# Side-chain replacements in a minibinder for Kelch-like ECH-associated protein

The target is Kelch-like ECH-associated protein from Protostomia.

Target sequence, possibly a single domain: MSMPRHRVGVAVMDGLLYAVGGSEGPKYHSSVECYDPETDRWTMVKQMHYKRLAVGVAVVNRLLYAIGGYDGVERLKCAECYHPENNEWTMIAPLNIQRSGAGVAAINQYIYVVGGYDGESQLNSVERYDTENDIWQFVCPMRKARSALSITVLDCKIYAMGGYDGENFLTDVEIYDPATNSWEDGVPLTSGRSGHASAICFHPPCAERCTVLAKPECSTSK

Starting binder sequence: SKEYKNLTTKEAVDLGVKEALKEKTSEEALKLIIEISKALDPEKRIIVQAWLQAKYLEKIRELNN

In silico complex, binder last:
Amino acid sequence: MSMPRHRVGVAVMDGLLYAVGGSEGPKYHSSVECYDPETDRWTMVKQMHYKRLAVGVAVVNRLLYAIGGYDGVERLKCAECYHPENNEWTMIAPLNIQRSGAGVAAINQYIYVVGGYDGESQLNSVERYDTENDIWQFVCPMRKARSALSITVLDCKIYAMGGYDGENFLTDVEIYDPATNSWEDGVPLTSGRSGHASAICFHPPCAERCTVLAKPECSTSK
Amino acid sequence: SKEYKNLTTKEAVDLGVKEALKEKTSEEALKLIIEISKALDPEKRIIVQAWLQAKYLEKIRELNN
């Protein structure tokens, strides 16, 4: 990266790596950089509308999403979408709950935002974004509230790993099945600490052709 | 480990994918990706993590074709 970016959002889109937001000491970034491994070069792209530390990032249908985060003043509900063809960020529908340090995963047209911190408490609530209809909906909450967790998608299931519960760093794993809208406990995948760089702290490519409940029946709270 | 410390970003990713594909389950492969990432310098870690997981999932999708 051309500058320090603590708690940066990282995603891969069309063979390029995007580093989104983050901070350098008290300086909070709205800037975004793009890394091309073929040239080994970082290039600045259009900055976001908001400064976002601990931002959730996802890629669906070749569009990059930046969701929530912390701007140095408050945790954010707002979210925005990057259109690489135009080099522009467009605001999307806001989250129902402000979140920083949430885990993010993309499955089919949906973006799932898992846990995080609202400025008062860690969250067990989960929301999904329908990129086709521009709406957020709560889905089944996790069993444990967590912020600064690691997320990945394996075999069309979301793995929520570790994080911070307000008192301790967790080693637990919970596994979400979008086909059943349910969470279950998984086997711990790491003994690592939260040190965001030692866990998987980037969003994997969108999982596609997965079975997903169209209308998950779950009300939830933070 | 020494195996990953002196590699270029591309070399580390290619080796990491090859090793991850040897694992019996996706969960074991994810654990290996995390361990590889811990062995890297901080400046390479974010890049290699992003590429390694992306490449691994791409290969799994191809093999399940």

All structures and outcomes here are computed predictions, with nothing measured in a laboratory.

## Trial 1: Thr9Ile + Leu30Tyr + Gln49Phe

These binder positions lie in helices 1, 2 and 3, respectively. The model cannot place the starting design reliably, so their original contacts are unknown.

Predicted binding is improved, and all three replacements carry forward. Ile9 rests on target Tyr35, Phe49 meets target Phe202, and Tyr30 spreads across target Thr152, Leu154, Met161 and Leu189. Added nonpolar and aromatic surface probably helps seat the binder, though no single replacement can be credited.

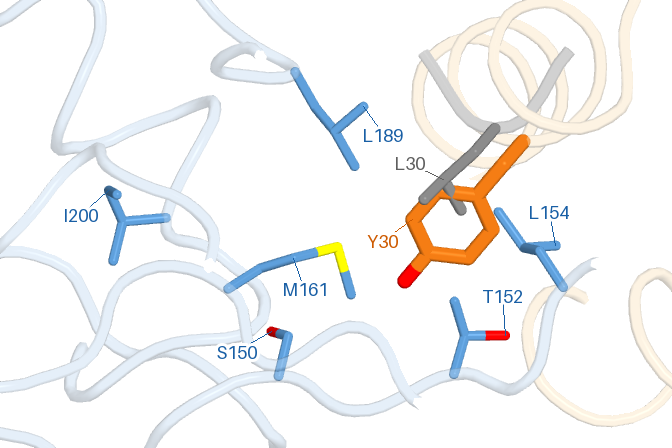
Leu30Tyr, with the old side chain in gray, the new in orange, and target residues including Thr152, Leu154, Met161 and Leu189 in blue. Each close-up shows one of several predicted models, with close polar atoms joined by dashes; the discussion ignores those that don't recur across predictions.

## Trial 2: Glu27Met + Ile46Trp + Ile47Phe

Binder Glu27, in helix 2, hydrogen-bonds to target Tyr159. In helix 3, Ile46 touches target Val10, and Ile47 touches target Leu17 and Trp42.

Predicted binding is reduced, so the trial 1 design stays. Met27 cannot keep the hydrogen bond, Trp46 additionally reaches target Met1, Val8 and Phe202, and Phe47 retains the old partners. The binder shifts, suggesting that the bulky rings are hard to accommodate.

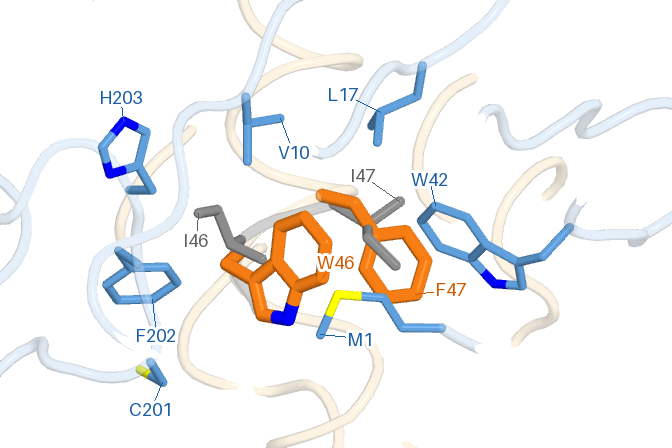
Ile46Trp + Ile47Phe near target Met1, Val10, Leu17, Trp42 and Phe202.

## Trial 3: Glu27Leu + Ile34Val + Ile47Glu

Binder Glu27 again starts against target Tyr159, and Ile47 against target Leu17 and Trp42. Ile34, in helix 2, contacts target Phe202.

The variant is far less likely to bind, by the model, and is dropped. It has no dependable placement. A plausible cause is the cost of burying charged Glu47 against nonpolar side chains, although the other replacements may contribute.

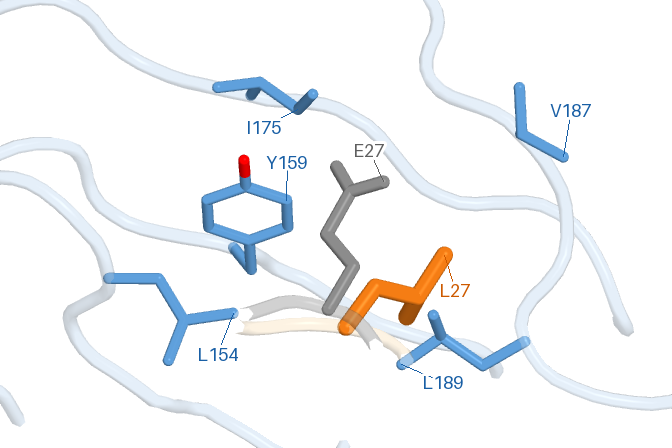
Glu27Leu, overlaid on the earlier design's pose, near target Leu154, Tyr159 and Leu189.

## Trial 4: Lys38Glu + Trp51Leu

Binder Lys38, in helix 2, only grazes target Ser198. Trp51, in helix 3, lies against target Leu17, Tyr35 and Pro37.

Predicted binding is greatly improved, making this the best design so far. Leu51 keeps those partners and adds target Val12, while binder Glu38 just reaches target Arg193 and His196. Elsewhere, binder Lys10 settles against the target's own Glu38, and Leu57 against target Pro205. Glu27 loses its hydrogen bond to target Tyr159, and Tyr30 leaves target Met161.

The smaller leucine may fit its hydrophobic patch more snugly, and a negative charge may suit the neighborhood of Arg193. This trial cannot separate the two effects.

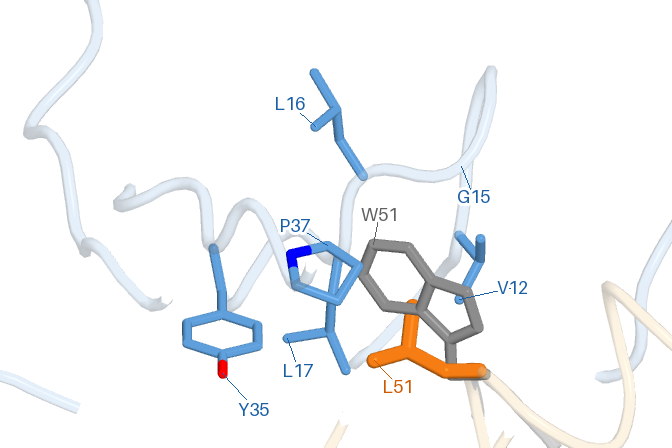
Trp51Leu among target Val12, Leu17, Tyr35 and Pro37.

## Trial 5: Ile9Met + Ala50Gly + Leu57Phe

Binder Ile9 touches target Tyr35. In helix 3, Ala50 brushes target Val10, Val12, Leu17 and Phe202, and Leu57 rests on target Pro205.

Relative to trial 4, predicted binding is reduced, and nothing is kept. Met9 still meets Tyr35, Gly50 no longer reaches Val10, and Phe57 adds target Leu154. Binder Lys10 loses its salt bridge to target Glu38. That loss, or glycine's tendency to loosen a helix, may be responsible.

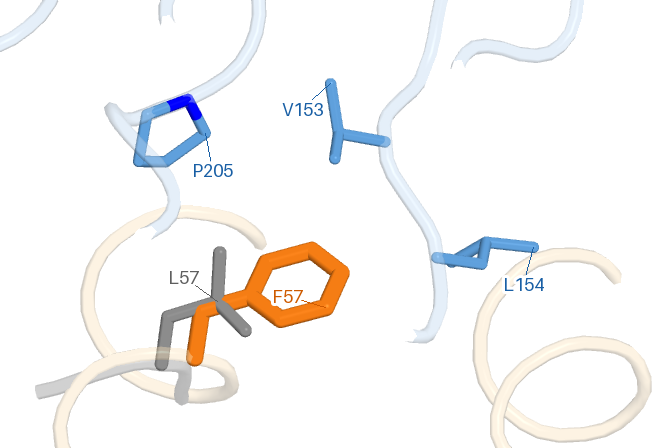
Leu57Phe beside target Val153, Leu154 and Pro205.

## Trial 6: Lys10Arg + Phe49Leu + Leu51Ile

Binder Lys10, in helix 1, pairs with target Glu38. Phe49 contacts target Phe202, and Leu51 sits among target Val12, Leu17, Tyr35 and Pro37.

Predicted binding is sharply reduced, and the variant is set aside. Arg10 merely skims Pro37 and Glu38, Ile51 loses Val12, and Leu49 stays on Phe202. Helix 2 also loses contacts with target Thr152, Asp155 and Leu189. Preserving charge and hydrophobicity is apparently insufficient when side-chain shapes change.

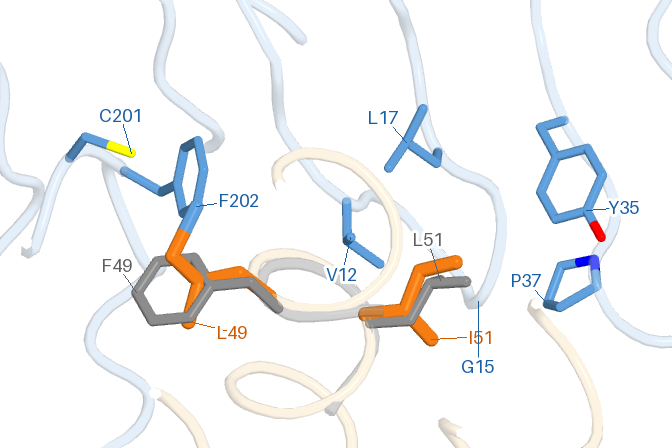
Leu51Ile + Phe49Leu with target Val12, Leu17, Tyr35, Pro37 and Phe202.

## Trial 7: Ile9Val + Leu51Phe

Binder Ile9 and Leu51 both touch target Tyr35. The first shrinks while the second grows.

By the model, binding is less likely, so neither replacement stays. Val9 makes only glancing contact with target Tyr35 and Pro37, whereas Phe51 extends to target Gly15 and Leu16. Valine may be too short, or the ring too bulky despite its wider reach.

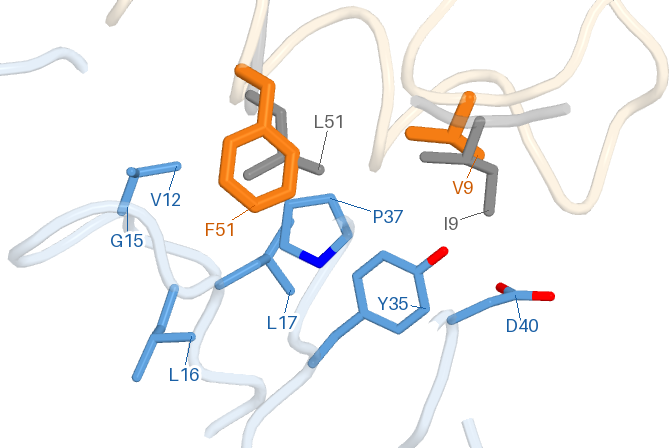
Leu51Phe + Ile9Val near target Val12, Gly15, Leu17, Tyr35 and Pro37.

## Trial 8: Ile9Leu + Ser26Ala + Leu57Phe

Binder Ser26, in helix 2, hydrogen-bonds to target Asp155. Ile9 and Leu57 touch target Tyr35 and Pro205, respectively.

Predicted binding is reduced, leaving the trial 4 design in place. Leu9 retains Tyr35, and both Ala26 and Phe57 meet target Leu154. Alanine lacks the hydroxyl that bonded to Asp155, and the salt bridge from binder Lys10 disappears. The new nonpolar contacts seem not to repay these polar losses.

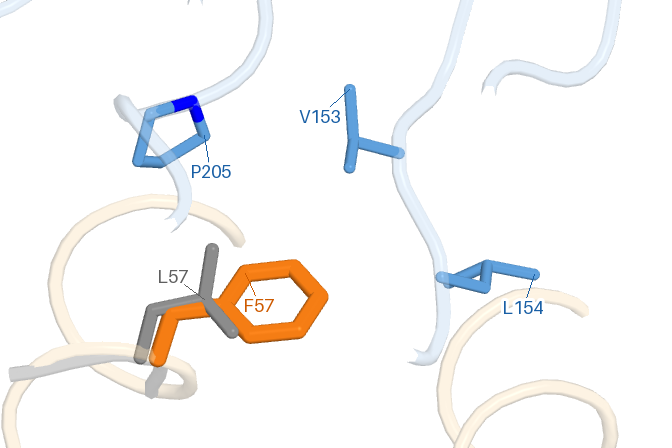
Leu57Phe shown with target Val153, Leu154 and Pro205.

## Trial 9: Ile9Tyr + Gln53Val

Binder Ile9 leans on target Tyr35, while Gln53, in helix 3, hydrogen-bonds to target Thr152.

The model rates this variant less likely to bind, and it is dropped. Tyr9 stays on Tyr35, Val53 trades the hydrogen bond for contact with target Pro205, and binder Lys10 again loses its salt bridge. Either polar loss could matter.

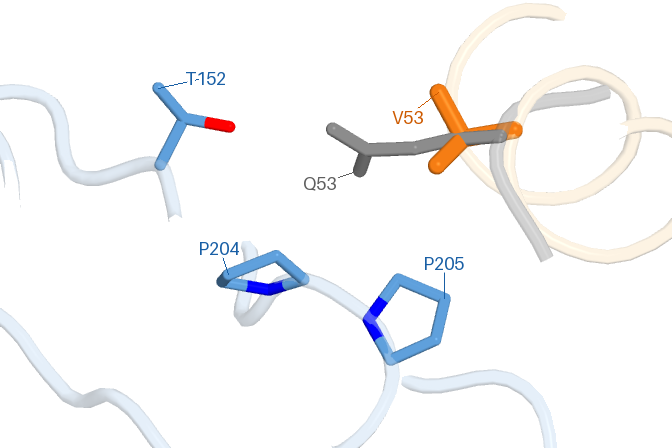
Gln53Val near target Thr152, Pro204 and Pro205.

## Trial 10: Lys10Glu + Ala50Thr + Arg61Met

Binder Lys10 pairs with target Glu38, and Ala50 lightly meets the surface around target Val12. Arg61, in helix 3, hydrogen-bonds to the backbone of target Cys206.

Predicted binding is greatly reduced, and none of these carries forward. Glu10 puts a negative charge near target Glu38, probably turning attraction into repulsion. Met61 exchanges its hydrogen bond for contact with target Glu208. Thr50 presses against target Val10, Ala11, Val12, Leu17 and Phe202, a nonpolar setting that may suit its hydroxyl poorly.

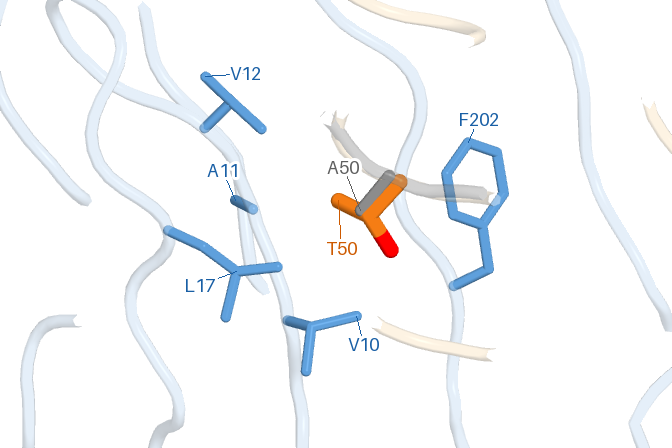
Ala50Thr among target Val10, Ala11, Val12, Leu17 and Phe202.

## Trial 11: Glu27His + Gln53Ile

In the best design so far, Glu27 rests on target Leu189 and Gln53 bonds to target Thr152.

Binding becomes much less likely, by the model, and both replacements are discarded. His27 keeps Leu189, but Ile53 finds no consistent partner. The binder moves: Tyr30 leaves Leu189 and bonds to the backbone of target Val153, Ser26 loses its bond to target Asp155, and Phe49 leaves target Phe202. Together with trial 9, this suggests that Gln53 helps anchor the binder.

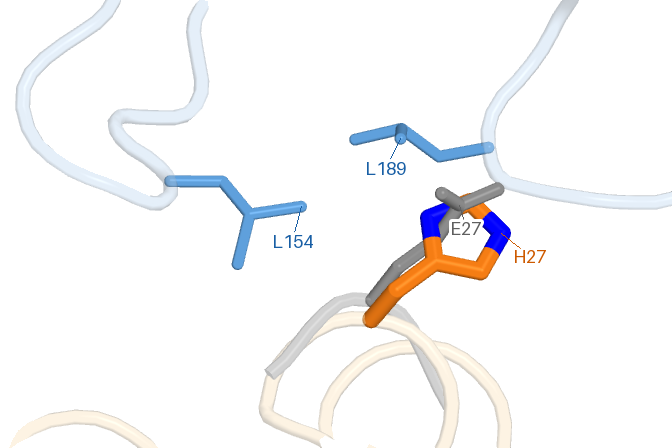
Glu27His beside target Leu154 and Leu189.

## Trial 12: Lys10Met + Ile47Asn + Leu51Asn

Binder Lys10 supplies the salt bridge, while Ile47 and Leu51 together cover target Val12, Leu17, Tyr35, Pro37 and Trp42.

Predicted binding is severely reduced, so the trial 4 design remains. The model can no longer settle on a placement. Methionine cannot form the salt bridge, and polar asparagines probably match the hydrophobic patch poorly, echoing trial 3.

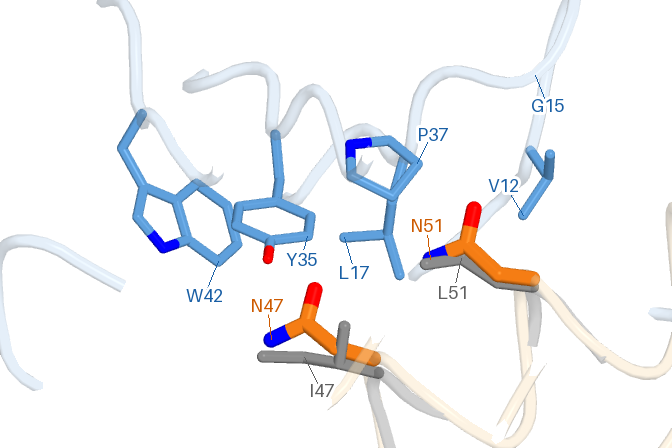
Leu51Asn + Ile47Asn, overlaid on the earlier design's pose, near target Val12, Leu17, Tyr35 and Trp42.

## Trial 13: Tyr30Leu + Ile47Ala

Binder Tyr30 spans target Thr152, Leu154 and Leu189, and Ile47 spans target Leu17, Tyr35 and Trp42.

The pair reduces predicted binding and is not kept. Leu30 holds only Leu154, and Ala47 scarcely reaches Leu17. Both are nonpolar, but they likely cover too little surface.

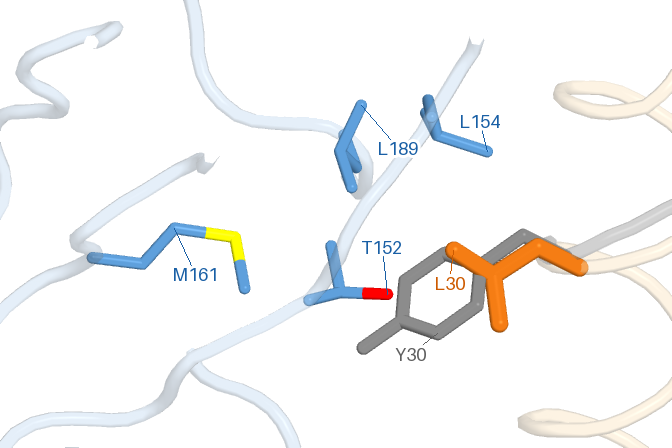
Tyr30Leu with target Thr152, Leu154, Met161 and Leu189.

## Trial 14: Glu38Lys + Leu51Phe

Binder Glu38 lies at the fringe of target Arg193 and His196, and Leu51 occupies the patch around target Leu17.

This variant is less likely to bind, by the model, and is set aside. Lys38 grazes target Ser191, and Phe51 again adds target Gly15 and Leu16. The binder shifts, with Phe49 leaving target Phe202 and Leu57 leaving target Pro205. Excess bulk at position 51 would agree with trials 4 and 7, but the charge reversal may also count.

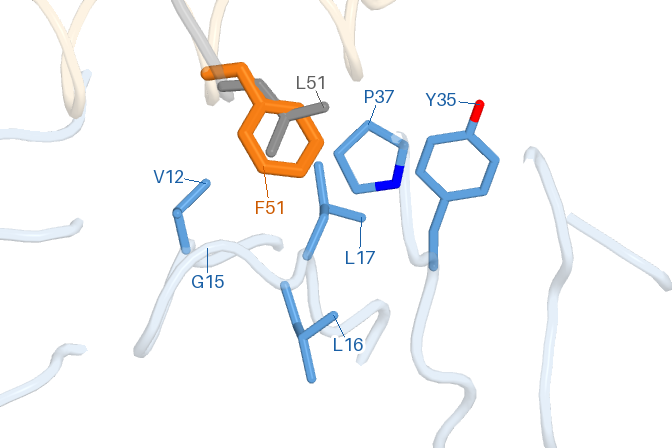
Leu51Phe among target Val12, Gly15, Leu16, Leu17, Tyr35 and Pro37.

## Trial 15: Glu27Lys + Tyr30Leu + Ile46Gln

Binder Glu27 and Tyr30 share target Leu189, while Ile46 nestles against target Val10, Ile200 and Phe202.

Predicted binding is reduced, and the replacements are dropped. Lys27 keeps Leu189, but Leu30 loses it, and Ser26 no longer bonds to target Asp155. Gln46 gives up Phe202 and hydrogen-bonds to the backbone of target Cys201, a gain that apparently does not offset the losses.

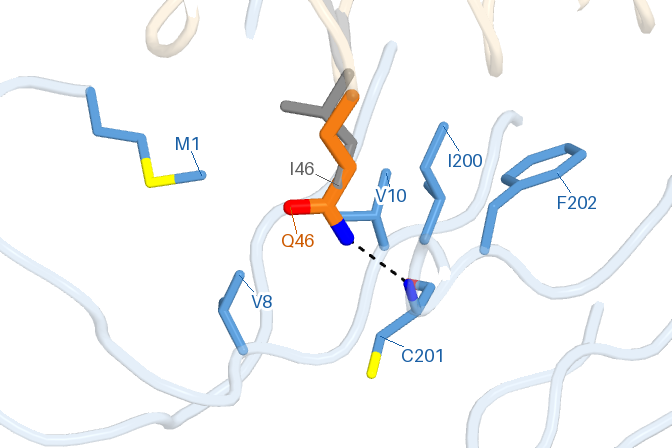
Ile46Gln near target Val10, Ile200, Cys201 and Phe202.

## The overall best design

The trial 4 design ranks highest, carrying Thr9Ile + Leu30Tyr + Lys38Glu + Gln49Phe + Trp51Leu. Its predicted binding is greatly improved over the start, and its interface is modelled with confidence.

Final binder sequence: SKEYKNLTIKEAVDLGVKEALKEKTSEEAYKLIIEISEALDPEKRIIVFALLQAKYLEKIRELNN

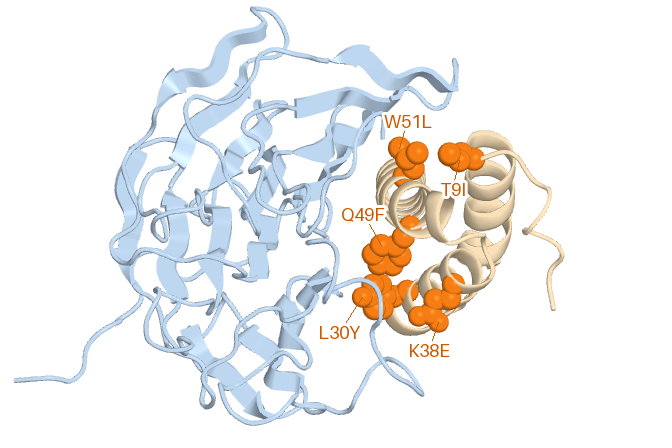
The final complex, with the target in pale blue, the binder in pale orange, and side chains that differ from the start as orange spheres.

## What this target wants from a binder

Because replacements always come in groups, preferences at single positions are inferences. The predictions favor medium-sized aliphatic side chains on helix 3: Ile47 and Leu51 on the target strands around Leu17 and Tyr35, and Ile46 on target Val10, Ile200 and Phe202, with a small Ala50 alongside. Around this core, they favor Ile9 on target Tyr35, Leu57 on target Pro205, and aromatic rings at positions 30 and 49, facing target Leu154 and Phe202, respectively.

The favored polar pairings join binder Lys10 to target Glu38, Ser26 to target Asp155, Gln53 to target Thr152, and Arg61 to the backbone of target Cys206. Glutamate may also be preferable to lysine at binder position 38.

The predictions disfavor designs with polar residues or large rings at binder positions 46, 47 and 51, smaller side chains at 30 and 47, or a negative charge at 10. They also disfavor adding contacts at the expense of those polar pairings.